# Designing a minibinder against glycine cleavage system protein H

The target was glycine cleavage system protein H from Paraconexibacter.

Target sequence: MRGTYIEVDGFTLDPGLLYDPQTHMWVEPRDGGIVRVGFDPLGRETSGDIVSLSFVPVGTVVDRGGSFGDVEAAKLVGPLLSPVAGTVRAHSADALADPGMVNHDPLGAWLVELEPDPGTPPADGLLTGDALPEWFSAEVARFRAKGMIAE

Starting binder sequence: PIQPVDEDDPEAEEKLSAFLDERFEAAKKNPQLRVQAIKLLKRVKKRPKYENLRAKMESIIAQLEAI

Modelled complex:
């Protein structure tokens, strides 16, 4: 994490990460053309406490919005949806061993590393920087209106 | 909907049923996914919210264990 956090409606964001408005996953570019992905704070909040995670095998090719695994949490069960199209290259052993780290620090708790598909920029359709406050505030309002997070 | 199923969602049962179908198909094809699906469904079937899907989950578990 770059450690330059902002606050939006009581949620902490790192404006240096890339955020997928469709999946509520963040994306962090790494050396060697690899990206890490994890839950953004709304993705984490709406799930409730995460109980278990599982990930598809290393080498699996996933589409954007395709599943890279499963989450079981207090308020939901379902697929972990990829914010980028690519190939799974690593699993977070720490997240698998202790899903509670995602509950406490979603911005610091990566889940998998992906090698993005060639020819598609990994940032395509993702938000960062000065775009975040307005977007995230609207998302918080939307989830509150649906009763998915507390007032 | 490709999102995780929120138990408070009024469509949660339908969305979970679709998720179960997708995981069953994937698990039939891949032994690692089969083990993961069996573990997950054995936990999820105990949730009172999804009692209407319990027979479906038990059927999926039994079929995967037979492979």
């Amino acid at each position: 994490m770059r450690g330059t956090y902002i606050e939006v409606d009581g949620f902490t964001l790192d404006p240096g990460l890339l955020y997928d408005p469709q999946t509520h996953m963040w994306v962090e570019p790494r050396d060697g053309g690899i990206v890490r992905v994890g839950f953004d704070p709304l993705g984490r909040e709406t799930s409730g406490d995460i109980v278990s995670l599982s990930f598809v095998p290393v080498g699996t090719v996933v589409d954007r919005g395709g599943s890279f695994g499963d989450v079981e949490a207090a308020k939901l069960v379902g697929p972990l949806l990829s914010p980028v199209a690519g190939t799974v290259r690593a699993h977070s052993a720490d997240a698998l061993a202790d899903p509670g780290m995602v509950n406490h620090d979603p911005l610091g708790a990566w889940l998998v590393e992906l090698e993005p598909d060639p020819g598609t920029p990994p940032a395509d359709g993702l938000l960062t920087g000065d775009a975040l406050p307005e977007w995230f505030s609207a998302e918080v309002a939307r989830f509150r209106a649906k009763g998915m997070i507390a007032e | 909907p490709i999102q995780p199923v929120d138990e408070d969602d009024p469509e949660a049962e339908e969305k979970l049923s679709a998720f179960l179908d997708e995981r069953f198909e994937a698990a039939k094809k891949n032994p690692q996914l089969r083990v993961q699906a069996i573990k997950l469904l054995k936990r999820v079937k105990k949730r009172p919210k999804y009692e209407n899907l319990r027979a479906k989950m038990e059927s999926i578990i039994a079929q995967l264990e037979a492979i």

All structures and binding effects described here were computed, not measured.

## Round 1: L33N

Leu33, in the binder's second helix, rested against target Val56. L33N was predicted to be tolerated, and the starting design remained the running best.

Asn33 made no lasting contact with the target, while minor contacts rearranged elsewhere. The hydrophobic contact with target Val56 therefore seemed dispensable in this design.

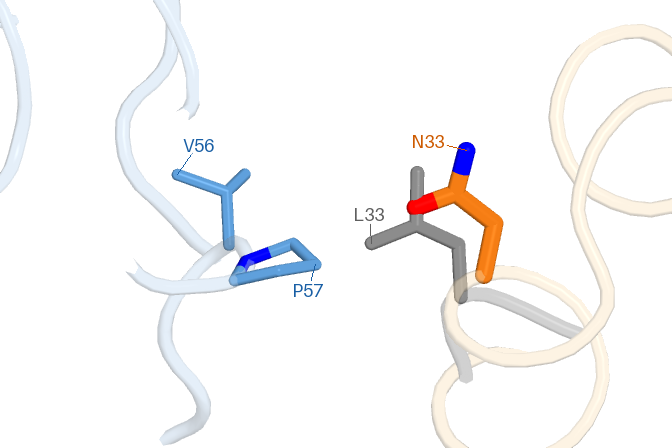
L33N beside target Val56 and Pro57, with the old side chain in gray, the new one in orange and target residues in blue. The close-ups each come from a single predicted structure, whose polar contacts are dashed; only those that persist from model to model count as bonds in the text.

## Round 2: P1G+I2M

In the binder's N-terminal loop, Pro1 had no stable partner and Ile2 only grazed target Pro79 and Leu81. P1G+I2M ranked higher and became the running best.

The binder shifted, and Met2 settled against target Thr23. Binder Lys49 gained a hydrogen bond to the backbone of target Lys75, while binder Val5 and Glu7 lost their backbone bonds to the target. A more flexible terminus may have helped methionine reach its new partner, but neither replacement was tested alone.

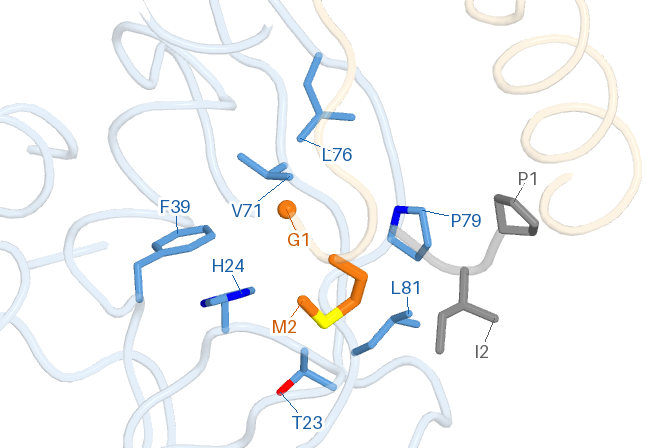
P1G+I2M near target Thr23, Pro79 and Leu81, with the old binder laid onto the new pose.

## Round 3: S17D

Ser17, in the binder's first helix, had no persistent contact with the target. The predicted effect of S17D was positive, and the replacement was carried forward.

Asp17 also stayed clear of the target, but the pose moved. Binder Pro4 met target Pro79 and Leu81, and binder Val5 recovered its backbone hydrogen bond with target Val77, while binder Arg23 and Leu40 gave up some contacts. The benefit may have been indirect; no contact at position 17 explained it.

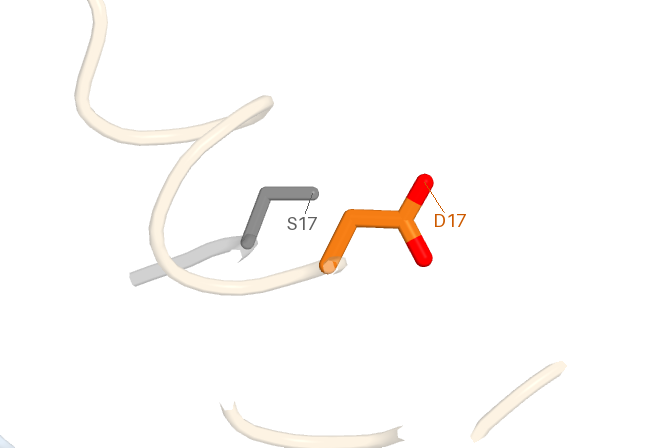
S17D, with no target residue close enough to be drawn.

## Round 4: R23Y+N30K+L40Q+R47T

Binder Arg23 hydrogen-bonded to target Ser67 and formed a salt bridge with Asp70, while binder Arg47 paired with target Glu72 and bonded to the backbone of Ala73. Binder Leu40 lay against target Asp70, and binder Asn30 skimmed target Pro57. The combined replacements ranked far lower and were discarded.

The variant could not be placed reliably on the target. Removing arginines that complemented an acidic surface was a plausible cause, although the other replacements could have contributed.

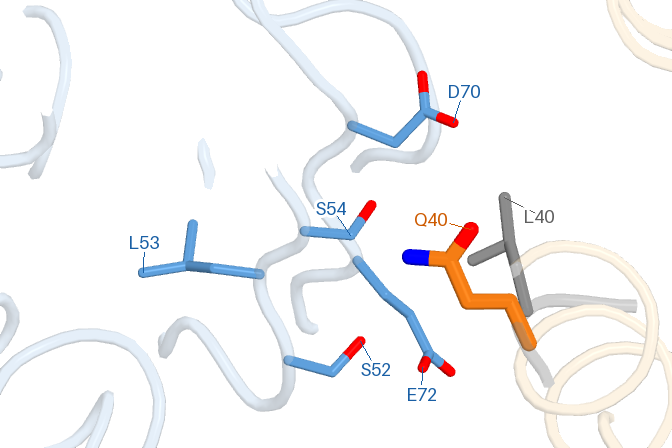
L40Q near target Ser54, Asp70 and Glu72, with the variant laid onto the earlier design's pose.

## Round 5: F19W+L33F

Phe19, in the binder's first helix, covered target Asp70, Gly78 and Pro79, and binder Leu33 touched target Val56 and Pro57. With F19W+L33F, the design was predicted to bind much more weakly, so the running best stood.

Trp19 kept the old partners, added target Val77 and hydrogen-bonded to Asp70, whereas Phe33 made only glancing contact. The binder shifted, and its Val5 lost the backbone bond to target Val77. The larger rings may have pushed it out of register despite the richer contacts at position 19.

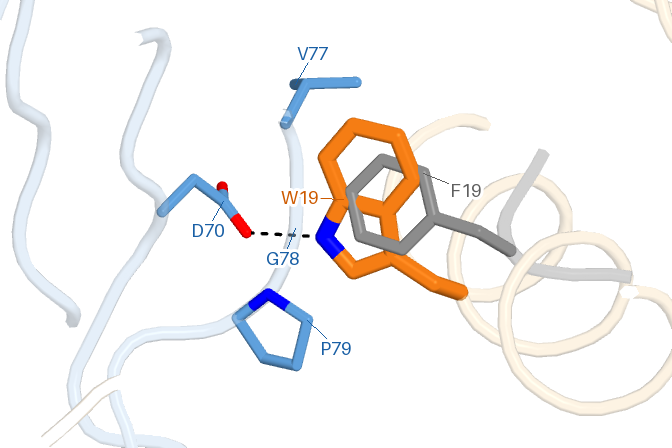
F19W with target Asp70, Val77, Gly78 and Pro79.

## Round 6: Q3W+V5Q+R23S+R43Y

Binder Gln3 brushed target Pro79 and Leu81, and binder Val5 bonded to the backbone of target Val77. The binder's Arg23 and Arg43 formed salt bridges with target Asp70 and Glu72, respectively. This set was predicted to be severely damaging and was dropped.

No dependable pose emerged. As in round 4, the loss of positive charges facing the target's carboxylates was a likely contributor, though it could not be separated from the loop changes.

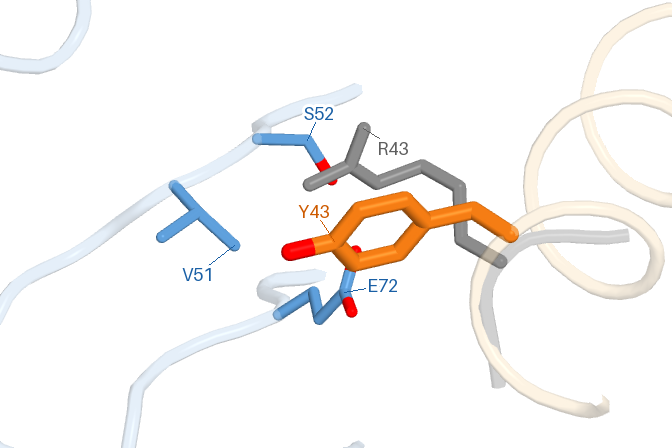
R43Y near target Val51, Ser52 and Glu72, with the variant laid onto the earlier design's pose.

## Round 7: P4K+L16V

Binder Pro4 nestled among target Leu76, Pro79 and Leu81, while binder Leu16 reached target Val77 from the first helix. P4K+L16V was predicted to bind far worse and was not kept.

Lys4 found no stable partner, and Val16 scarcely reached target Val77. The shifted pose lacked the loop's backbone bonds to target Val77 and Lys75. A flexible, charged lysine probably suited this nonpolar patch less well than proline, and shortening residue 16 may have added to the cost.

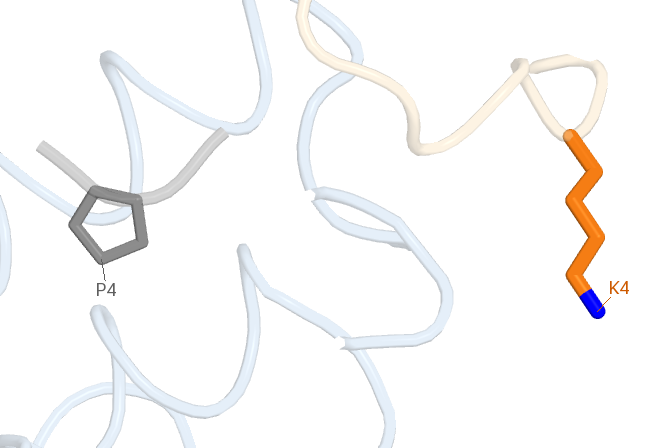
P4K, with the old binder laid onto the new pose and no target residue close enough to be drawn.

## Round 8: Q3G+V5I+D6M+L16M

Binder Gln3 lay loosely by target Pro79 and Leu81, and binder Asp6 by target Lys75 and Leu76. The binder's Val5 and Leu16 both engaged target Val77. Together, the replacements were predicted to be advantageous, giving a new running best.

Met6 packed against target Thr46, Lys75 and Leu76. Ile5 preserved the backbone bond, Met16 stayed on target Val77, and Gly3 remained peripheral. Methionine's long nonpolar chain plausibly covered surface that aspartate could not, although this round alone did not isolate its contribution.

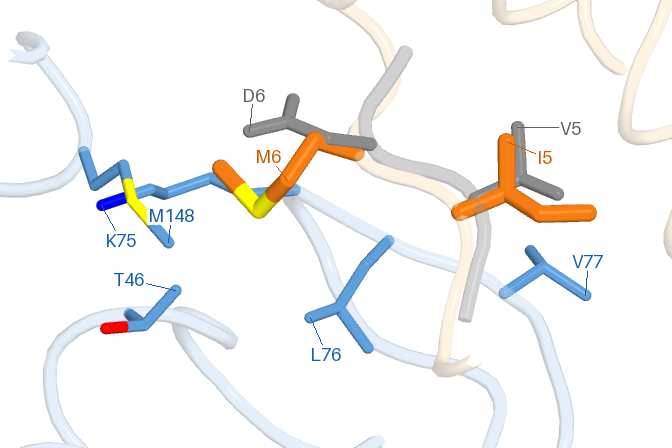
V5I+D6M with target Thr46, Lys75, Leu76, Val77 and Met148.

## Round 9: M2L+P4N+Q32M+V44A

Binder Met2 by now only grazed target Pro79 and Leu81, while binder Pro4 sat on target Leu76 and Gly78. In the binder's second helix, Gln32 touched target Pro57 and Val44 touched target Val77. The variant ranked far below the running best and was set aside.

Leu2 reached target Thr23, His24 and Phe143, and Met32 retained its partner. However, Asn4 held only target Leu76, and Ala44 no longer reached target Val77. Thinner packing along this target strand may have outweighed the new contacts at the terminus.

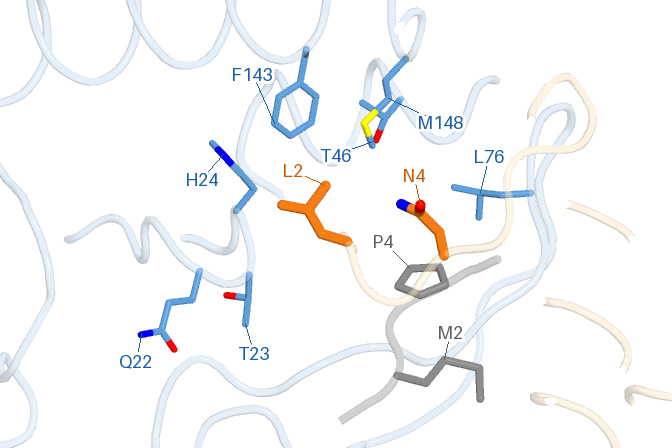
M2L+P4N near target Thr23, His24, Leu76 and Phe143.

## Round 10: M6N

Binder Met6 lay across target Thr46, Lys75 and Leu76. The predicted effect of M6N was negative, so methionine stayed.

Asn6 touched the same residues only lightly. This single replacement supported the idea that position 6 benefited from a side chain with enough length and nonpolar surface to cover the patch.

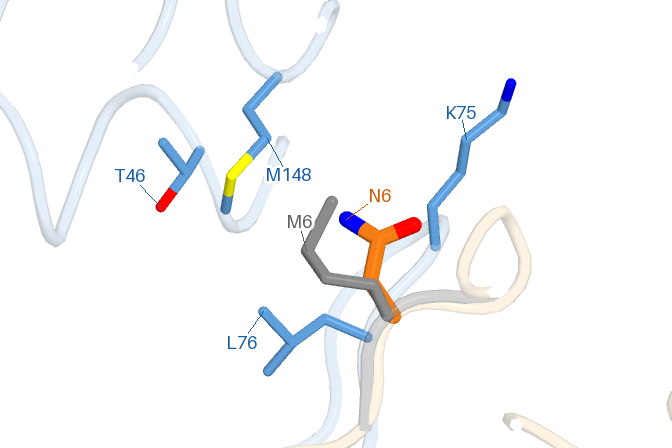
M6N with target Thr46, Lys75, Leu76 and Met148.

## Round 11: M2I+M6R+D17R+Q36N

On the binder, Met2 was marginal, Asp17 was off the interface, and Met6 covered the patch around target Leu76. Binder Gln36 touched target Ser54 and bonded to the backbone of Phe55. The combination ranked about level with the running best and was not adopted.

Arg6 leaned on target Leu76 and Met148 and hydrogen-bonded to the backbone of Thr46, its long aliphatic stem perhaps standing in for methionine. Asn36 kept glutamine's contacts, while Ile2 and Arg17 added none. Tolerance of the charge reversal suggested that position 17 did not strictly need an acid.

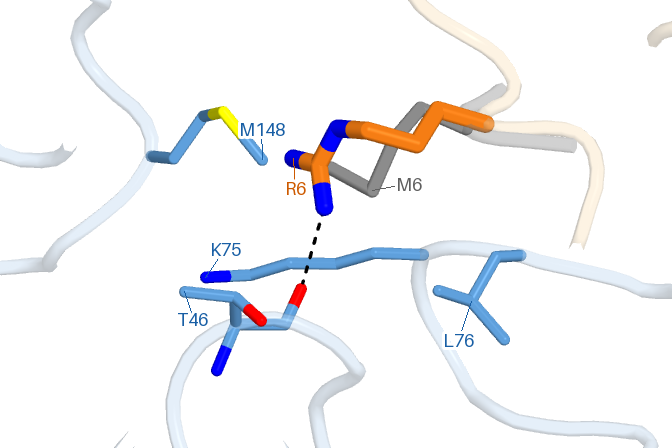
M6R with target Thr46, Lys75, Leu76 and Met148.

## Round 12: L33K

Binder Leu33 was in contact with target Val56 and Pro57. The L33K design was predicted to bind more weakly, and leucine was retained.

Lys33 kept only target Pro57. Lost packing alone seemed an incomplete explanation, since asparagine had been tolerated here in the starting design. Placing a long, charged side chain beside a nonpolar patch may have carried its own penalty.

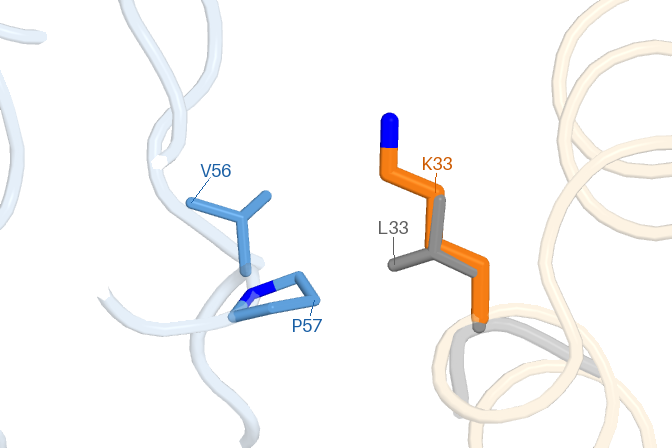
L33K beside target Val56 and Pro57.

## Round 13: M2Q+M6F+E7Q+R43L

In the binder's loop, Met2 made only light contact, Met6 covered the patch around target Leu76, and Glu7 shared a backbone hydrogen bond with target Lys75. Binder Arg43 paired with target Glu72. These replacements ranked lower and were left behind.

Phe6 fitted against target Thr46, Leu76 and Met148, Gln7 kept the backbone bond, and Gln2 remained peripheral. Leu43 still touched target Glu72 but could not form a salt bridge, making the lost charge the likeliest, though unisolated, cause.

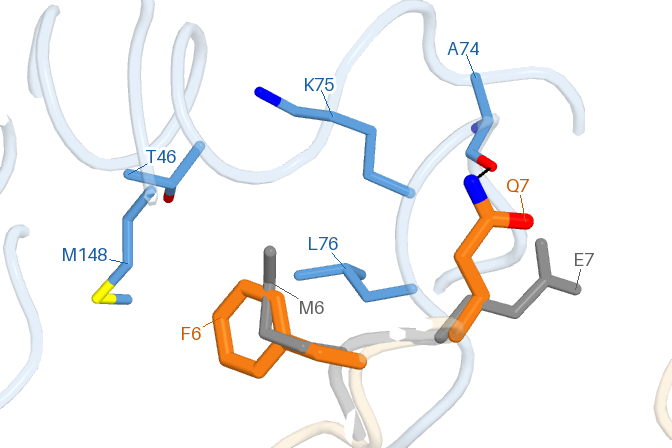
M6F+E7Q near target Thr46, Lys75, Leu76 and Met148.

## Round 14: G3K+M6Y+E11L+E22D

Binder Gly3 skimmed target Pro79 and Leu81, and binder Met6 rested on target Thr46, Lys75 and Leu76. The binder's Glu11 and Glu22 had no regular target partners. The predicted effect was neutral, leaving the running best unchanged.

Tyr6 contacted target Thr46, Leu76 and Met148, adding a hydrogen bond to the threonine. The other new residues contributed little to the interface. Position 6 apparently had room for an aromatic ring, which made phenylalanine a less likely culprit in round 13.

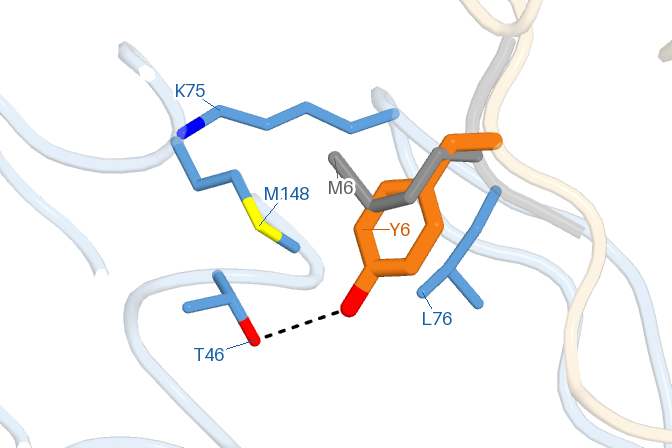
M6Y with target Thr46, Lys75, Leu76 and Met148.

## Round 15: G1M+E7K+R23H+Q36F

Binder Gly1 brushed target Gly65 and Leu81, and binder Glu7 bonded to the backbone of target Lys75. From the binder's helices, Arg23 engaged target Ser67 and Asp70, and Gln36 engaged target Ser54 and Phe55. Binding was predicted to be far worse with this set, which was rejected.

The pose was too uncertain to assign contacts. This happened with every variant lacking binder Arg23, hinting that its salt bridge helped anchor the complex, although it was never replaced alone. Phe36 also lacked glutamine's hydrogen-bonding amide.

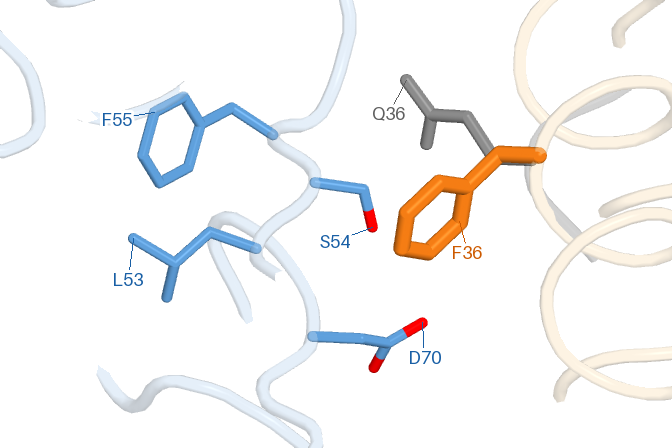
Q36F near target Ser54, Phe55 and Asp70, with the variant laid onto the earlier design's pose.

## Round 16: D8S

Asp8, in the binder's loop, made faint contact with target Gly147. D8S left the ranking essentially unchanged and was not carried forward.

Ser8 had no lasting partner, and elsewhere binder Arg43 gained a hydrogen bond to target Ser52. Position 8 appeared to lie just beyond the working part of the loop.

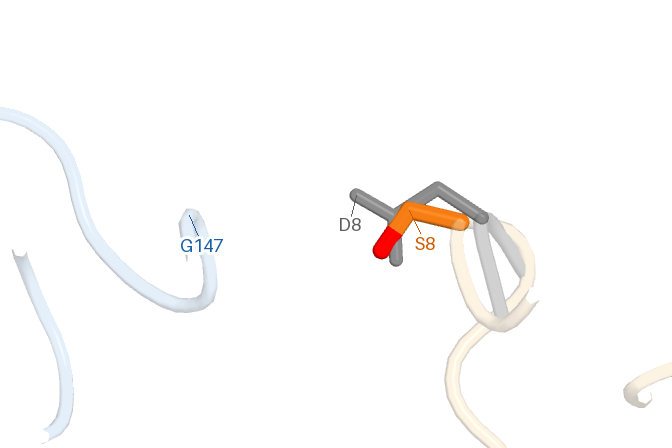
D8S beside target Gly147.

## Round 17: P4I+I5Y

Binder Pro4 sat against target Leu76 and Gly78, and binder Ile5 hydrogen-bonded through its backbone to target Val77. P4I+I5Y was predicted to be strongly damaging, and neither replacement was kept.

Both new residues made only slight contact. The backbone bonds to target Val77 and Lys75 disappeared, and binder Met6 slid from target Thr46 and Leu76 onto Met148. Losing proline's rigidity, adding tyrosine's bulk, or both may have peeled the loop from the target strand.

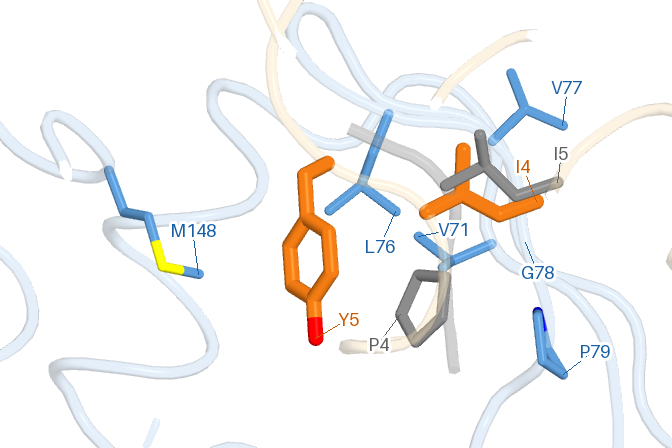
P4I+I5Y near target Leu76, Val77, Gly78 and Pro79.

## Round 18: G3L+M6A+E7A+R43Y

In the binder, Gly3 was peripheral, Met6 covered the patch around target Leu76, Glu7 bonded to the backbone of target Lys75, and Arg43 paired with target Glu72. The resulting design ranked much lower and did not displace the running best.

Leu3 stayed peripheral and Ala7 kept the backbone bond, but Ala6 hardly reached the target. Tyr43 touched target Glu72 without a salt bridge, and binder Arg23 lost its bond to target Ser67. Reduced loop packing and lost charge pairing probably compounded each other.

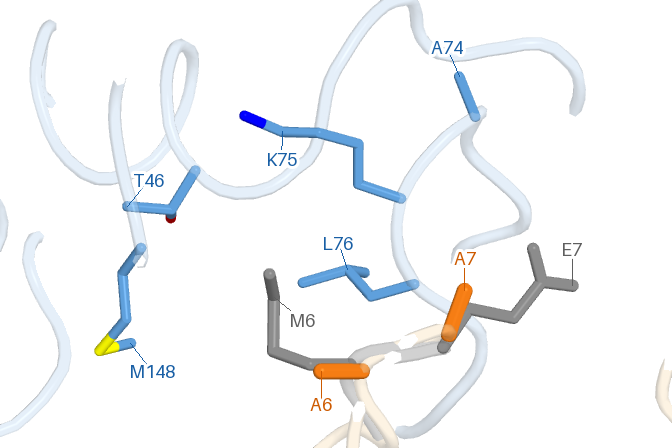
M6A+E7A near target Thr46, Lys75, Leu76 and Met148.

## The final design and what the target wants

The overall best was the round 8 design, carrying P1G+I2M+Q3G+V5I+D6M+L16M+S17D. It ranked far higher than the start, and its interface was predicted with confidence.

Final binder sequence: GMGPIMEDDPEAEEKMDAFLDERFEAAKKNPQLRVQAIKLLKRVKKRPKYENLRAKMESIIAQLEAI

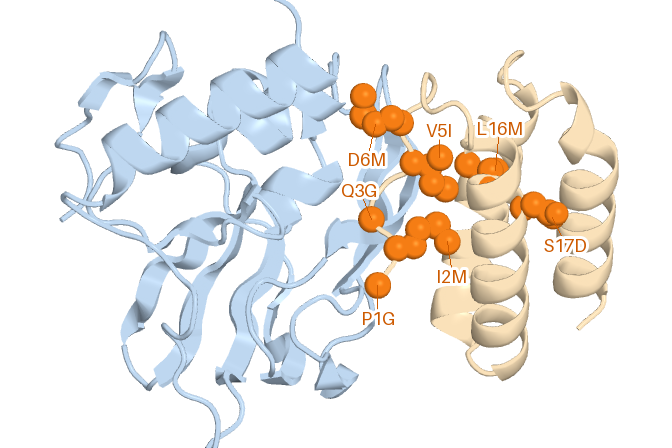
The whole final complex, with the target in pale blue, the binder in pale orange and side chains that differ from the start as orange spheres.

The predictions favored a binder loop lying along target Lys75 to Gly78, held by backbone hydrogen bonds from binder positions 5 and 7. They favored proline at position 4, with valine or isoleucine at 5. Position 6 called for a large side chain able to cover target Leu76: methionine served, arginine and tyrosine were tolerated in combinations, and the shorter asparagine ranked lower.

Beyond that loop, the predictions favored binder arginines at 23, 43 and 47, opposite target Asp70 and Glu72. Around them, binder Phe19 covered target Gly78 and Pro79, binder Met16 and Val44 supplied nonpolar contact with target Val77, and an amide at binder position 36 bonded to the backbone of target Phe55.

The changes to avoid were lysine at binder position 33 and, on evidence from combined replacements only, removing the interface arginines or Pro4, shrinking residues 16 or 44, and adding aromatic bulk at 5, 19 or 33. Extra local contacts did not rescue designs that also lost packing along the target strand.